The target is an anti-sigma factor antagonist from an unclassified Limnothrix.

Target sequence: MVPMMYSPHVLELQGRCDTHSSADLRQQFEQLAQEVSATDTSAPVWLLDLSQVSSIDSSGLSAFIAGFKLARQQGGALLFCAPSDPVRMVFEIAQLDRVFPIYESQAAALAAWEQQTLEPTFNPLAA

Starting minibinder: SKSRILRLLRKLLRKLKKFLKKNPDSPLREKIEAYERQYERYRDRDIEVDDEGFDFDPYENFADGEFDPDDEDQAFVYLAVFRNLLQYLANQ

Here is the predicted structure of the unmutated complex.
């Protein structure tokens, strides 16, 4: 008997989210999606911890959007936590602060997700 | 007269237009073209923009940063930044 496991997968990012790091992050998201499909996992939760991220450019944001879409395709979510003030400003000017679920900490993100299990799904990128 | 914000909009628009040249059927095309028309209206007016206290650095990092014209999600980000600046002008 193989139990179904709903374990959040936490990615702790560091440094600059630029062209090099975003390519690696995209590959990590693809590998996570393949694991979800291979294990028949439903509603995966992926969490990006941004506490050690110093900067982010358009390539990094593009990787975040790709991961956000991919998690939703699996019926799950990509959550974000602990962005520094410079990173938060980048989300704001790109108008992603109203699209991405952003929390103060890993604990806050996971607690909020558990409380939201019954809420209707909506498409924030459509707005 | 021209402002620093209009110069940023022009730089961002060039990147969006390069994306459209490579992706003519993109679902972003209609919005890009609509925002281009809105930018042209501001460009063609002699407007005075109060940009005192405006934080240009994050916008300039986008405008001068690397852009992959084959990446629709990067184009989406640039379009959102462009819209943000247009909204700032509209609120002046």
């Amino acid at each position: 008997m193989v139990p179904m496991m709903y374990s959040p997968h936490v990615l702790e990012l560091q440094g600059r989210c630029d062209t090099h790091s975003s390519a690696d992050l995209r590959q990590q998201f693809e590998q996570l999606a393949q694991e979800v499909s291979a294990t028949d996992t439903s509603a995966p939760v992926w969490l990006l911890d941004l506490s050690q991220v110093s900067s982010i450019d358009s390539s990094g944001l593009s990787a975040f959007i790709a991961g956000f879409k991919l998690a939703r395709q699996q019926g799950g979510a990509l959550l974000f936590c602990a962005p520094s003030d410079p990173v938060r400003m980048v989300f704001e000017i790109a108008q992603l602060d109203r699209v991405f679920p952003i929390y103060e900490s890993q604990a806050a993100a996971l607690a909020a997700w558990e409380q939201q299990t019954l809420e209707p799904t909506f498409n924030p990128l459509a707005a | 007269s021209k402002s620093r914000i209009l110069r940023l909009l022009r730089k961002l628009l060039r990147k969006l237009k390069k994306f459209l040249k490579k992706n003519p059927d993109s679902p972003l095309r209609e919005k890009i073209e609509a925002y281009e028309r809105q930018y042209e209206r501001y460009r063609d007016r002699d407007i005075e923009v109060d940009d005192e206290g405006f934080d240009f650095d994050p916008y300039e990092n986008f405008a001068d940063g690397e852009f992959d014209p084959d990446d629709e999600d990067q184009a989406f980000v640039y379009l959102a930044v462009f819209r943000n600046l247009l909204q700032y002008l509209a609120n002046q």

Nothing here is measured: every structure and outcome is a computed prediction.

Is Y59M + E66L in the starting binder, our first template, predicted to be tolerated without loss of affinity?

Prediction: No, affinity falls sharply. Binder E66, in a loop, hydrogen-bonds to target T19, whereas leucine can only rest against it. M59 adds contact with target V90, but binder P58 and F62 lose target I93. Those losses may outweigh the new packing.

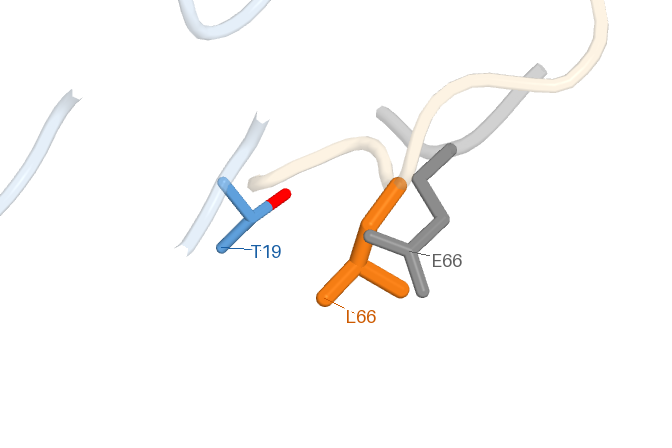
E66L beside target T19, with the old side chain gray, the new one orange and the target blue. Each close-up shows one of several predicted models, with close polar atoms joined by dashes; the text goes by what most predictions agree on, which may be fewer bonds.

What's the likely effect of F62Y + E66R + V81I?

Prediction: Likely a large loss in binding. Binder F62, on helix 3, nestles against target S58, L61, V90 and I93. Tyrosine hydrogen-bonds to the backbone of target I56 but gives up I93, perhaps a poor trade at a mostly hydrophobic site. R66 loses the bond to target T19, while I81 adds contact with target I93.

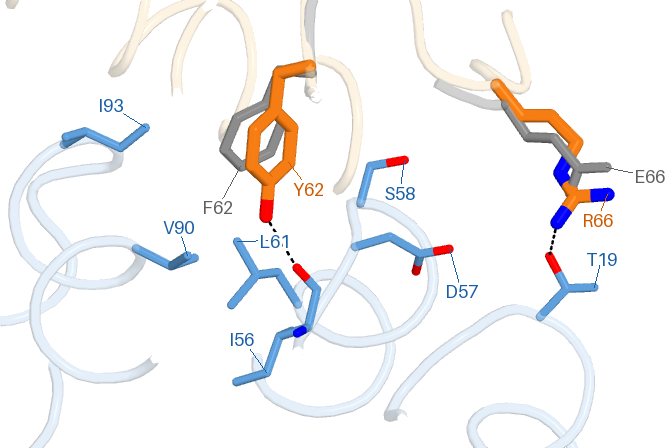
F62Y and E66R among target residues including T19, I56 and I93.

Could K31D + D57T weaken the modelled interaction?

Prediction: Unlikely; it should strengthen it, and this candidate becomes the template. Neither binder position, on helices 2 and 3 respectively, touches the target steadily before or after. Binder N84 gains contact with target I93, but the contacts offer no direct explanation.

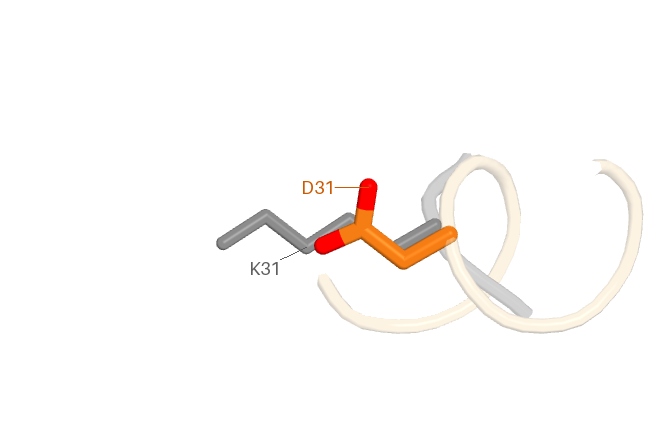
K31D, with no target residue near enough to draw.

Is Y59E + F62V + R83G a predicted upgrade over the new template?

Prediction: No, it's a downgrade. The smaller V62 no longer reaches target L61 or I93, and glycine removes the hydrogen bond from binder R83, on helix 4, to target Q95. E59 still meets target I93, but puts a charge beside a hydrophobic group. Any of these could contribute.

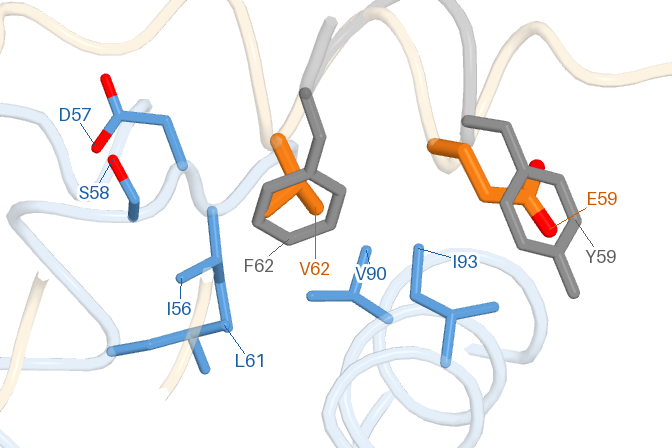
F62V and Y59E near target L61, V90 and I93.

What is the expected affinity change for F76M + Y78K + R83N?

Prediction: A decrease. Along helix 4, M76 retains little of phenylalanine's contact with target I65, and the short N83 hardly reaches target Q95. K78 gains a hydrogen bond to target S58, but binder E66 and Q74 lose theirs, so the new bond seems too little compensation.

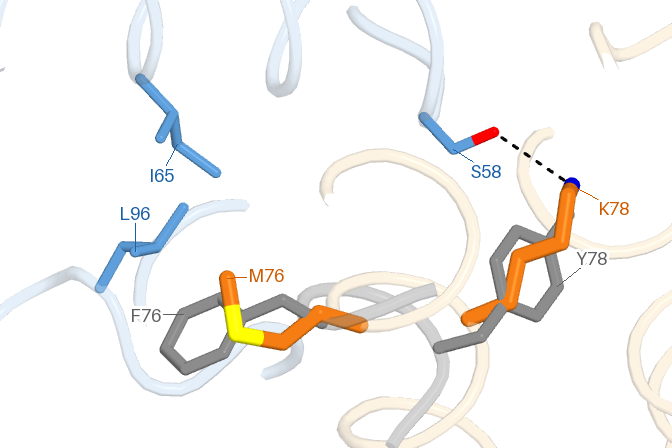
Y78K and F76M with target S58, I65 and L96.

Is E66F + D73F expected to leave affinity intact?

Prediction: No, affinity drops. Binder D73, on helix 4, forms a salt bridge with target K69. Phenylalanine trades it for packing that includes target F68, L96 and V99, while F66 meets target S62. The binder shifts, and its D71 loses a salt bridge to target R26 and a hydrogen bond to S62. Extra hydrophobic contact apparently cannot replace these polar links.

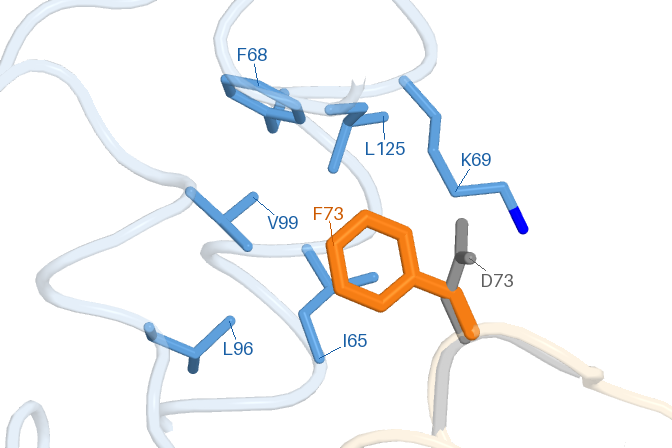
D73F near target F68, K69 and L96, with the old binder overlaid on the new pose.

What's the likely effect of F62Y + E66D + F76I?

Prediction: Likely much weaker binding. This time Y62 hydrogen-bonds to the backbone of target V90 and loses its packing against S58. D66 drops the loop's backbone bond to target S58, and I76 leaves target I65. Again, a new tyrosine bond comes with lost contacts nearby.

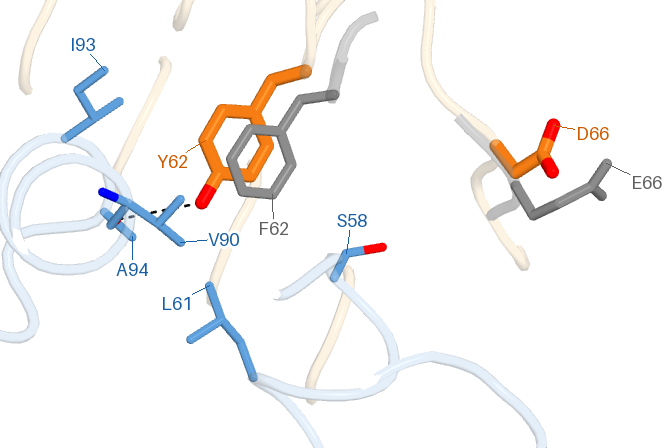
F62Y and E66D near target S58, L61 and V90.

Could F62A + D71A weaken predicted binding?

Prediction: Yes, it likely weakens it greatly. A62 only grazes the patch that phenylalanine covers, and A71, in the loop, cannot keep aspartate's bonds to target R26 and S62. Hydrophobic packing and a charge pair vanish together, so their costs cannot be separated.

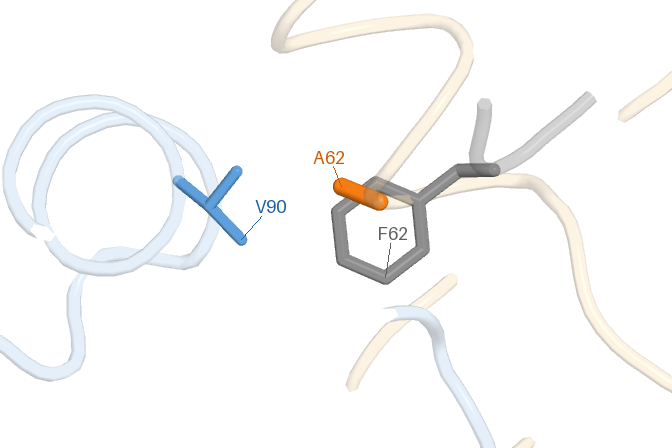
F62A beside target V90, with the old binder overlaid on the new pose.

Is P58K + D71S + N84S expected to bind better than the template?

Prediction: No, it's a major downgrade. Neutral S71 loses the salt bridge to target R26 and only brushes S62. On helix 3, K58 contacts target M89 instead of I93, and S84 also largely withdraws from target I93. Both polar and hydrophobic losses plausibly matter.

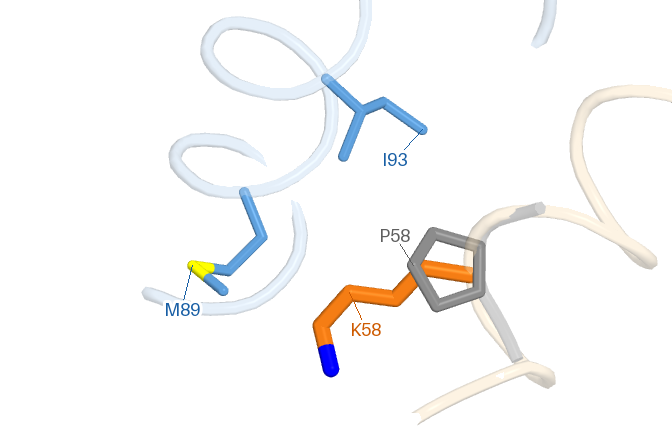
P58K with target M89 and I93.

What affinity change is expected for E66Y + R83Y?

Prediction: A decrease. Y66 loses the backbone bond to target S58 and finds no lasting partner. Y83 exchanges the hydrogen bond to target Q95 for packing against M89 and I93. The binder shifts, suggesting that the lost bonds help position it.

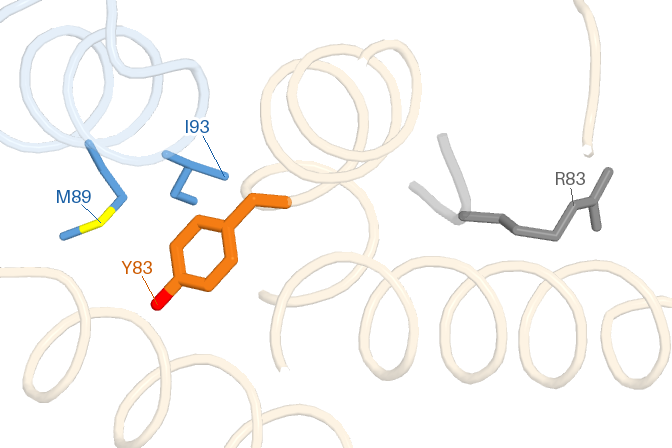
R83Y with target M89 and I93, the old binder overlaid on the new pose.

Is D71H + Y78T + R83Y tolerated without loss of predicted affinity?

Prediction: No, the loss is large. H71 abandons target R26 and S62, T78 loses target S58, and Y83 again leaves target Q95 for M89 and I93. The binder docks differently, possibly because several attachment points go at once.

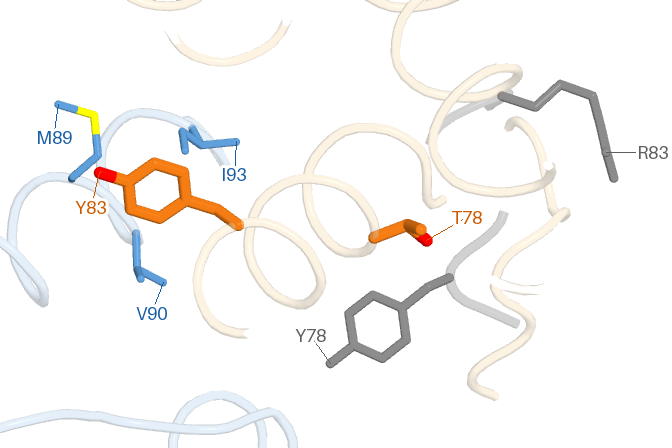
R83Y and Y78T with target M89, V90 and I93, the old binder overlaid on the new pose.

What's the likely effect of F62L + Q74I?

Prediction: Likely a steep loss in binding. L62 keeps target V90 and I93 but loses S58 and L61, hinting that shape matters as well as hydrophobicity. On helix 4, isoleucine cannot reproduce glutamine's hydrogen bond to target S58, although binder Y78 picks one up.

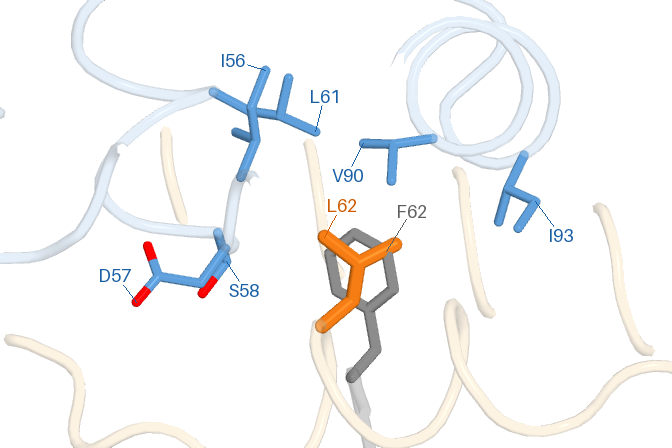
F62L among target residues including S58, L61, V90 and I93.

Could N61I + D64G + A80M weaken the modelled interaction?

Prediction: Unlikely; it should strengthen it, and this candidate becomes the template. Binder N61, on helix 3, has no stable partner, whereas isoleucine meets the hydrophobic target V90. On helix 4, M80 keeps contact with target A94 and adds a backbone hydrogen bond to Q95.

Binder position 64 stays clear of the target, but glycine may let its loop settle differently. Binder F62 gains backbone bonds to target S58, and binder E66 moves its backbone bond from target S58 to S59, although binder N84 loses target I93. No single replacement can claim the gain.

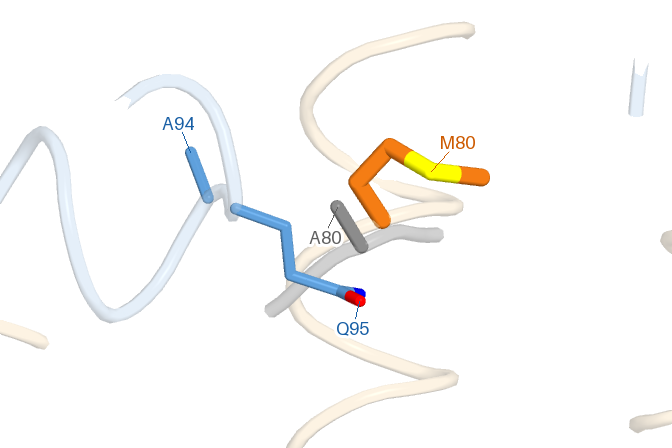
A80M with target A94 and Q95.

Is D73Q + F76Y a predicted upgrade over this template?

Prediction: No, it's a step down. Q73 preserves packing against target S62 and I65 but lacks the charge for a salt bridge with K69. The more polar Y76 loses contact with target I65. Either loss could explain the result.

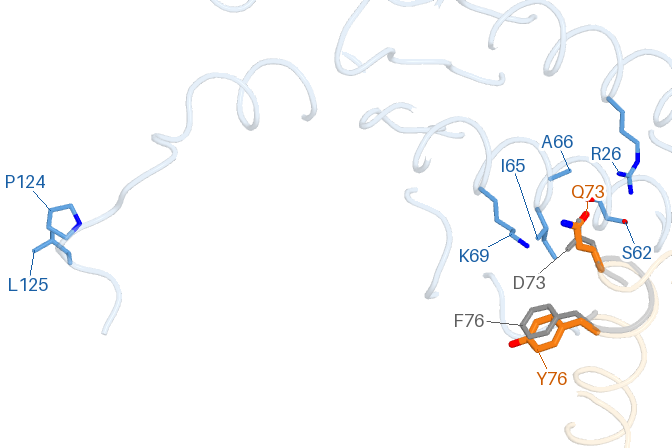
D73Q and F76Y near target S62, I65 and K69.

What is the expected affinity change for Y78F + R83D?

Prediction: A large decrease. F78 still lies against target S58, and D83 still hydrogen-bonds to target Q95. However, binder F62 and E66 lose their backbone bonds to target S58 and S59, so the harm may be indirect.

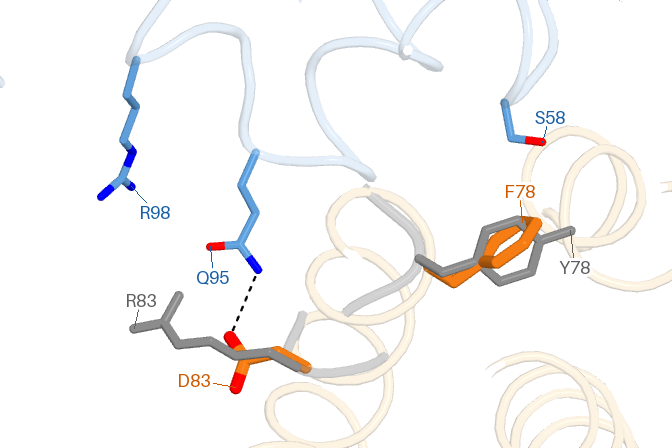
R83D and Y78F with target S58, Q95 and R98.

Is P58N + I61Y predicted to be tolerated without loss of affinity?

Prediction: No, affinity falls substantially. N58 keeps target I93 but loses M89, and the bulky Y61 leaves target V90 for I56 and D57. Binder F62 loses its backbone bonds to target S58, suggesting that helix 3 sits less snugly.

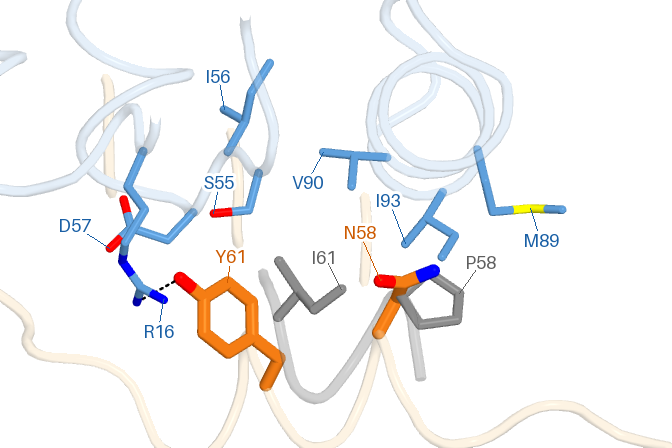
I61Y and P58N near target I56, D57, M89 and V90.

The best design carries K31D + D57T + N61I + D64G + A80M and is predicted to bind far better than the starting binder.

Final sequence: SKSRILRLLRKLLRKLKKFLKKNPDSPLREDIEAYERQYERYRDRDIEVDDEGFDFTPYEIFAGGEFDPDDEDQAFVYLMVFRNLLQYLANQ

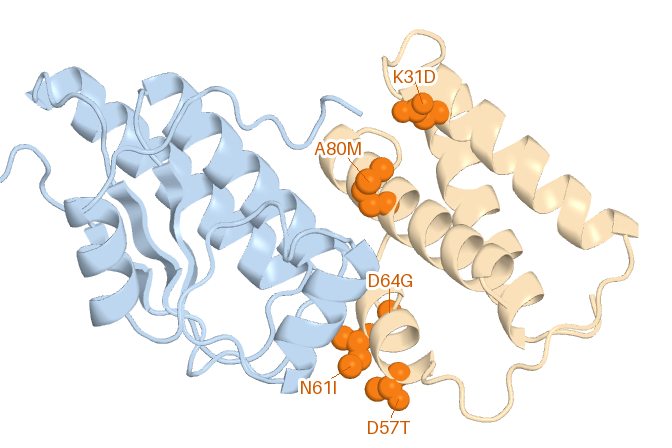
The final complex, with the target pale blue, the binder pale orange and the changed side chains as orange spheres.

What does this target want? Every candidate combines replacements, so the lessons for individual positions are inferences. The predictions favor hydrophobic cover for target L61, M89, V90, I93 and A94, supplied by binder P58, Y59, I61 and F62 on helix 3 and V77, M80 and V81 on helix 4. Binder F76 extends that cover to target I65.

Around this patch, they favor binder aspartates at 71 and 73 facing target R26 and K69, and arginine at 83 reaching target Q95. Target S58 and S59 take hydrogen bonds from binder Q74 and the backbone of F62 and E66, with glycine at 64 in the nearby loop.

The predictions argue against shrinking binder F62 or giving it a hydroxyl, removing either salt bridge, or replacing binder P58, E66 or R83. They also discourage trading polar links for aromatic bulk, which here can add contacts while moving the binder to a less favorable position.